The target was a nuclear transport factor 2 family protein from Hydrotalea. Its binding site consisted mainly of a strand at the end of the chain and the glycine-rich loops beside it, and the binder was an 82-residue minibinder.

Target sequence: MRQSIIKCKYLIIISLASCVYIQTYAQPINRKNLRETKKFLKFIRATEFNGYNFLKIENYLCNKNLFSGVILSGNGTYGLSNEEKIFLQKHFKDTSKYIINKHFLKNIEFVNENDSNYWKLSKPIFLRNYSICIFSFESIIKPEGSEEWTYMYKKENRKWSKLFPMAEIRYY

Starting binder sequence: MKRLRIKINLPPLPIKTVNVYLAKDGKPLKFVLEEKYEGGEDTFVEELNEEALNRDLDATQVLYVVITKSGEVHEVLVPIRE

This is the structural model for those sequences.
Amino acid sequence: MRQSIIKCKYLIIISLASCVYIQTYAQPINRKNLRETKKFLKFIRATEFNGYNFLKIENYLCNKNLFSGVILSGNGTYGLSNEEKIFLQKHFKDTSKYIINKHFLKNIEFVNENDSNYWKLSKPIFLRNYSICIFSFESIIKPEGSEEWTYMYKKENRKWSKLFPMAEIRYY
Amino acid sequence: MKRLRIKINLPPLPIKTVNVYLAKDGKPLKFVLEEKYEGGEDTFVEELNEEALNRDLDATQVLYVVITKSGEVHEVLVPIRE
């Protein structure tokens, strides 16, 4: 008990030193997440977006206003543990943008303010050591509407496939 | 907005009812409909037309209240877009 109190004070005092440790520790994790994100999105480009010669998208990945309609409550929903559901809920609320360049995916163009047709992409959210992915994407068609999809995907034998739908929403 | 169509999947939770409201700030303003499910379905599809979406012009959202056969209550809010 007493040792825990001392360690808590020590951790508070070294908050600046923690920046150094977090930076070193986070780089390998961030690199793996980036590699897996690129691999997953290449799969998405080749499957969900296969019919597009050029795909118009935002120049960032962001979870804001995506994952709509997904219900994670209830015991065993989607075959997910409670810990996995808490993790997803936290990431669904992430409003930060991950900026991408034009070489991130094959044959993409970035949306500008005058575009009326484009796609919004979430960050892929990985579970089970990058073998499960929750991903959301939305087609924007101004002024008439949009359509949003959220799916769970599974990787088996190094290949991604769609496992099942979670939510689909159409705005007309 | 002229129509809102949703399909929501809850496996393996069988659905008892889905109640639909027009809402603002997450609070119901106007009841729209109730759908009852008797077949053990864990997916629902609902479509609201323009008449239903305009029953309360102060509403900014549609609220779906999903009640499972076990009695759990789940809420989903979907914005009414311009």

All structures and changes in binding described here were computed, and none was measured in the lab. In the starting model, the binder's first strand ran alongside the target's terminal strand, with binder K2, R3, R5, K7 and N9 forming backbone hydrogen bonds to it. Between them, binder L4, I6 and I8 met target Y171, I169 and I71. The loop that followed and the binder's sixth strand supplied further contacts. Each trial mutated the best design so far, called the template, and was compared with it.

Trial 1, L10Q, was predicted to be severely damaging. Binder L10 had rested against target I71 from the loop just past the first strand, and the variant could not be placed confidently on the target. A polar amide was probably a poor partner for that hydrophobic side chain.

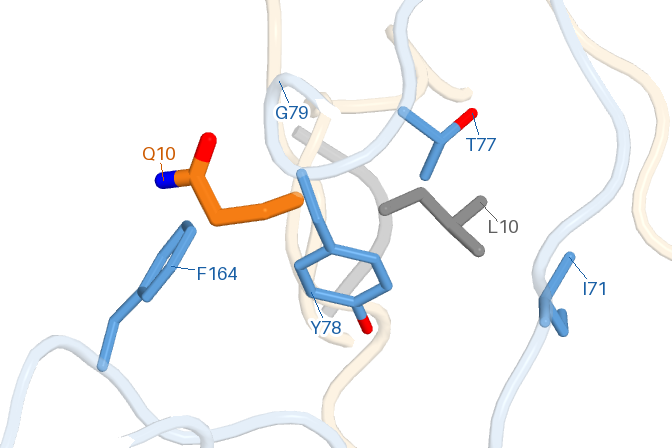
L10Q laid onto the template's pose, with the old side chain gray, the new one orange and target I71, Y78 and F164 among the blue residues. Each close-up shows one of several predicted models, with close polar atoms joined by dashes; the discussion ignores those that don't recur across predictions.

In trial 2, L10K+E72A gave a far poorer predicted binder, with no reliable model of the complex. Lysine brought a charge to the position facing target I71, while binder E72 had only grazed target G74 and N75. Given trial 1, L10K was the likelier cause, although the two mutations were not separated.

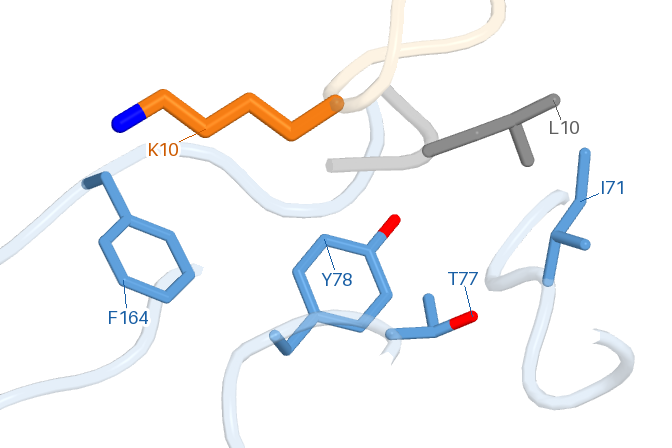
L10K with target I71, T77, Y78 and F164.

I8Q, in trial 3, was predicted to be highly damaging. Binder I8 had lain against target G69 and I71. Glutamine still touched I71 and formed a hydrogen bond to the G69 backbone, and the backbone of binder P79 gained one to target Y171. These bonds apparently did not repay the cost of drawing a polar group out of water into a hydrophobic contact.

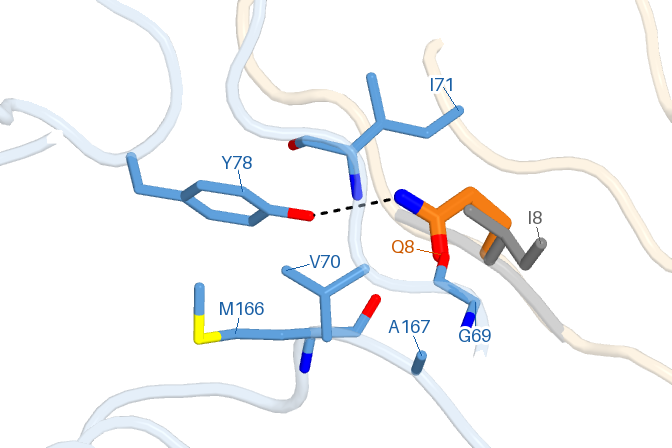
I8Q with target G69, I71, M166 and A167.

Trial 4 combined L4H+K7G and produced a much poorer predicted binder that lacked a dependable pose. Binder L4 had leaned on target Y171, and binder K7 had both touched target E168 and paired with its backbone. Histidine is more polar than leucine, and glycine tends to loosen a strand, so either could have been responsible.

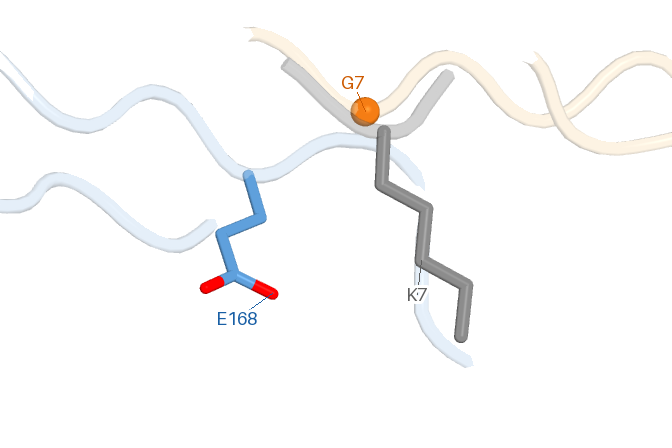
K7G beside target E168.

R3E was predicted to be tolerated in trial 5, with essentially no change, and the template stayed as it was. Glutamate kept the backbone hydrogen bond to target Y172 but no longer nestled against that residue, while binder R5 gained contact with target R170. The indifference to charge reversal suggested that position 3 bound mostly through its backbone.

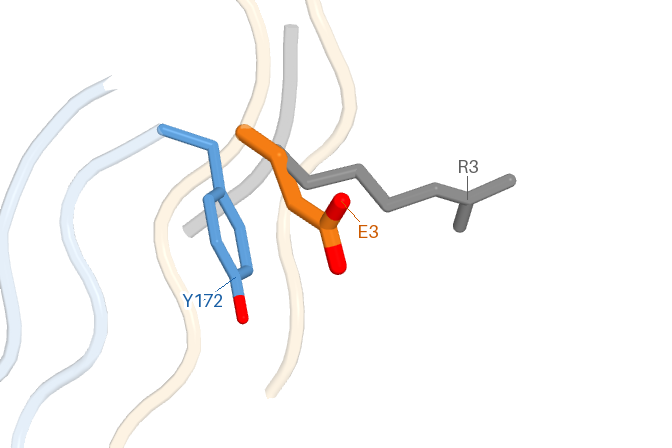
R3E beside target Y172.

With I6D, trial 6 yielded a far poorer predicted binder. Binder I6 had met target I169 in the middle of the paired strands, and the variant had no trustworthy placement. Aspartate is costly to bury and is a weak strand former, and both properties plausibly counted against it.

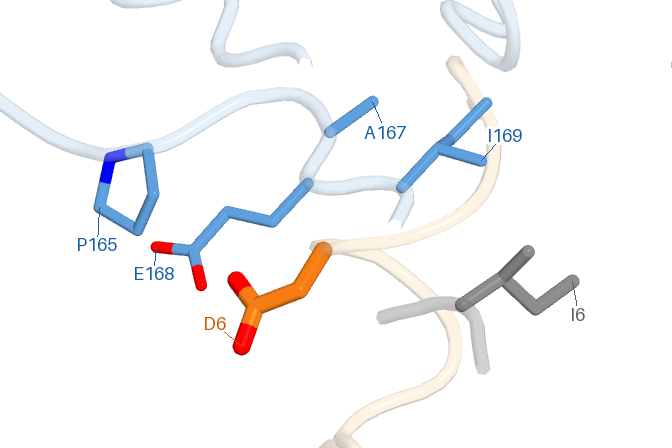
I6D laid onto the template's pose, near target P165, A167, E168 and I169.

The pair in trial 7, R3I+V78M, was predicted to be very damaging and left the pose uncertain. Binder R3 had contacted target Y172, and binder V78, in the sixth strand, had sat against target I169 and Y171. Since position 3 had accepted glutamate, crowding by the longer methionine was a reasonable suspicion, but V78M was never tested alone.

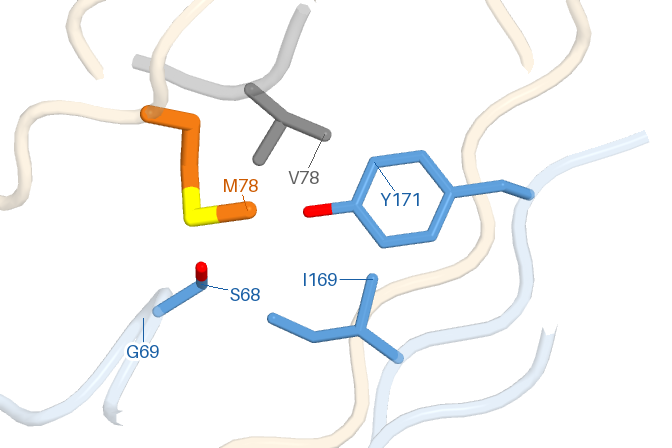
V78M with target S68, G69, I169 and Y171.

Trial 8, L4G+R5H, made a much poorer predicted binder, for which no convincing complex emerged. Glycine removed the side chain that had met target Y171 and probably made the strand more flexible. Binder R5 had bonded to target R170 through its backbone, which histidine could in principle still do, though its share of the loss remained unknown.

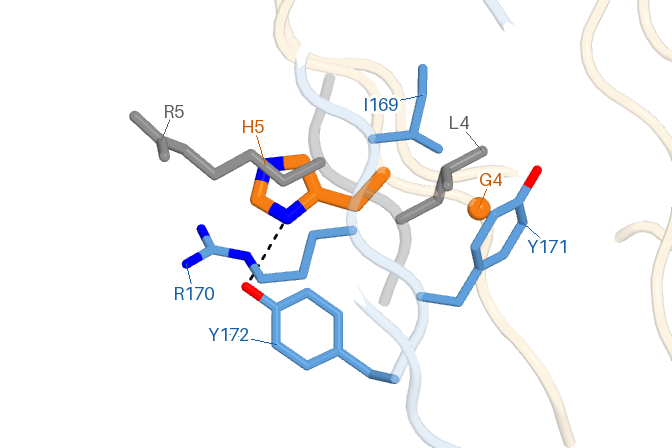
L4G+R5H with target I169, R170, Y171 and Y172.

In trial 9, L10F was predicted to be tolerated, but it brought no advantage and was not kept. Phenylalanine contacted target I71 as leucine had. Set beside the glutamine and lysine variants, this suggested that binder position 10 needed hydrophobic character more than one exact shape.

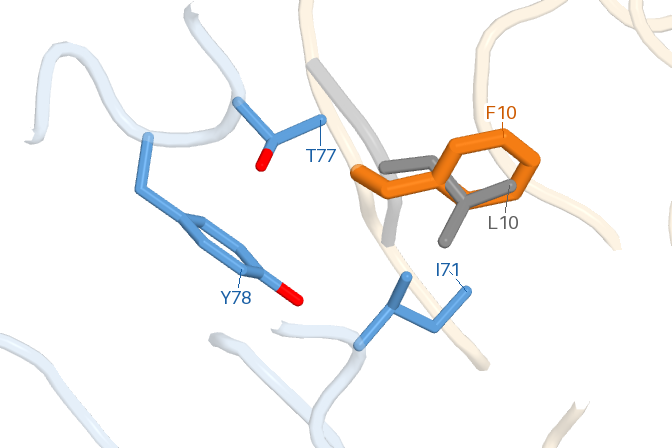
L10F with target I71, T77 and Y78.

L4F gave a poorer predicted binder in trial 10. The ring reached target I169 as well as Y171, and binder E47 gained a hydrogen bond to target Y172, but binder V78 lost its contact with target Y171. The larger side chain may have disturbed the fit of its neighbors even while making a new contact of its own.

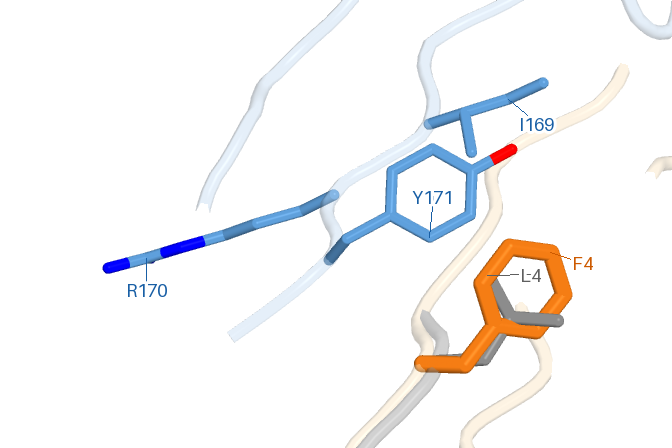
L4F with target I169, R170 and Y171.

Trial 11 introduced K2A+R5P, which was predicted to be severely damaging. Binder K2 and R5 had paired with the backbones of target Y172 and R170, respectively, and the variant could not be positioned reliably. Proline lacks the amide hydrogen used in strand pairing and distorts strands, making it the more probable cause.

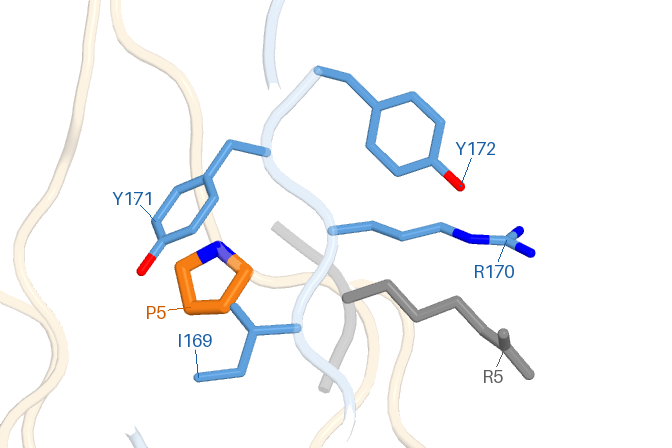
R5P laid onto the template's pose, near target I169, R170, Y171 and Y172.

K7I+P12V, in trial 12, resulted in a far poorer predicted binder. Isoleucine preserved both the backbone bond and the close contact with target E168. Binder P12 had only brushed target N75, G76 and T77, and valine brushed G76 alone, but neighboring binder P11 lost its backbone hydrogen bond to target Y78. The rigid P12 may have held the loop in shape for that bond, although an effect of K7I could not be excluded.

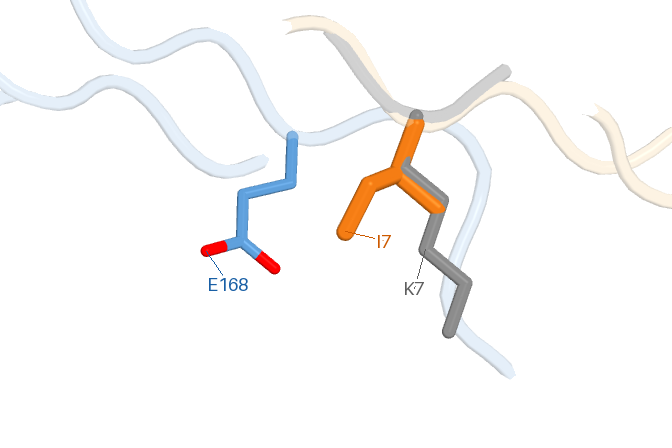
K7I beside target E168.

Trial 13, R3A, was predicted to be advantageous, and the variant became the template. Alanine retained the backbone bond and the close contact with target Y172, while binder E47 gained a hydrogen bond to the same tyrosine. A smaller side chain may have made room for E47, but that bond had also appeared with L4F, so it was no guarantee of improvement.

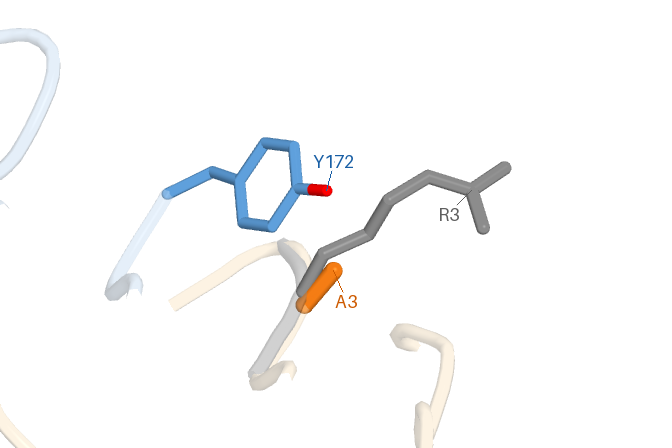
R3A beside target Y172.

Adding I6V+E46I in trial 14 gave a better predicted binder, and both mutations were carried into the template. Valine, like isoleucine, is hydrophobic and well suited to strands, and it kept the contact with target I169. At target Y171, a hydrogen bond from the backbone of binder P79 appeared and the contact from binder V78 disappeared. Binder position 46 had no consistent contact with the target before or after, so any effect there was presumably indirect. Neither mutation could be credited alone.

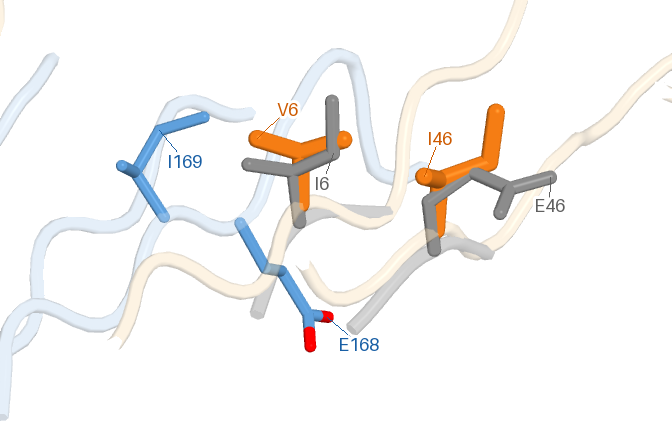
I6V+E46I with target E168 and I169.

In trial 15, A3R+Q61S was predicted to be tolerated, with no real change, and the template was retained. Arginine made the same kinds of contact with target Y172 as alanine, and binder position 61 stayed out of the interface. Binder I8 gained contact with target I169, whereas binder M1 lost its contact with target Y171 and binder K2 its backbone bond to target Y172. The contacts did not explain why restoring arginine in this setting failed to undo the gain of trial 13.

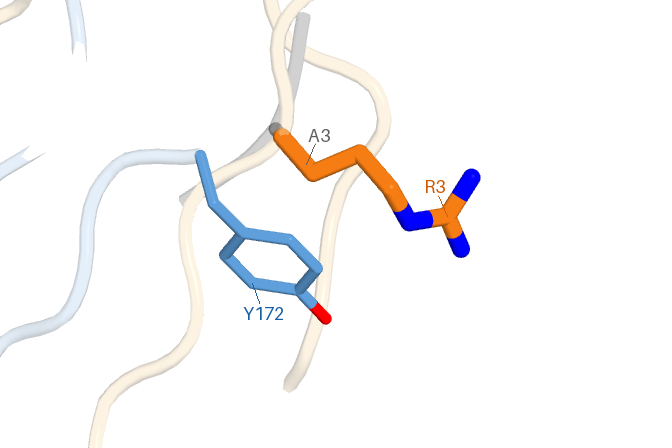
A3R beside target Y172.

E47V, in trial 16, made neither a better nor a poorer predicted binder and was not adopted. In this template binder E47 only skimmed target Y172, and valine made no lasting contact. Binder V78 regained its contact with target Y171 as binder P79 lost its bond there. The glutamate therefore seemed dispensable in this background.

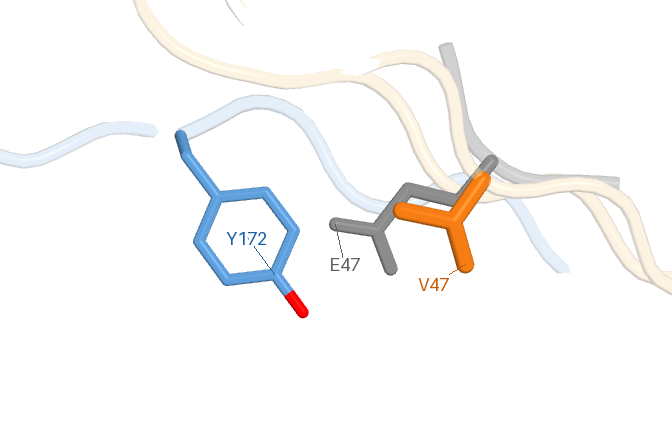
E47V near target Y172.

The best design overall was the template from trial 14, carrying R3A+I6V+E46I. It was a far better predicted binder than the starting design, and its interface was modelled with confidence.

Final binder sequence: MKALRVKINLPPLPIKTVNVYLAKDGKPLKFVLEEKYEGGEDTFVIELNEEALNRDLDATQVLYVVITKSGEVHEVLVPIRE

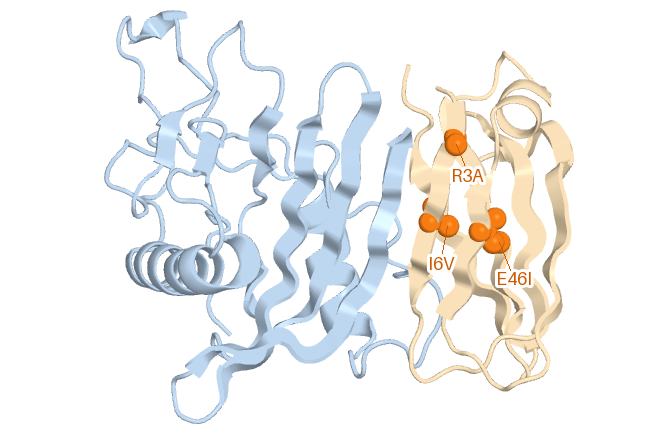
The final complex, with the target pale blue, the binder pale orange and the side chains of R3A+I6V+E46I as orange spheres.

For this target, the predictions favored a binder strand that paired with the backbone from target M166 to Y172, followed by a loop in which binder P11 bonded to target Y78. They also favored hydrophobic side chains along that route: leucine at binder position 4 against target Y171, valine or isoleucine at 6 against target I169, isoleucine at 8 against target G69 and I71, and leucine or phenylalanine at 10 against target I71. Binder V76 and V78 extended this surface, and binder R81, which was never varied, formed salt bridges with target E138 and E148. Binder position 3 was more permissive, with alanine favored when tested alone.

The predictions disfavored polar or charged residues at binder positions 6, 8 and 10, even where a new hydrogen bond formed, and phenylalanine at position 4. Less certainly, because the evidence came from paired mutations, they also argued against glycine or proline within the first strand, methionine at position 78 and the replacement of binder P12.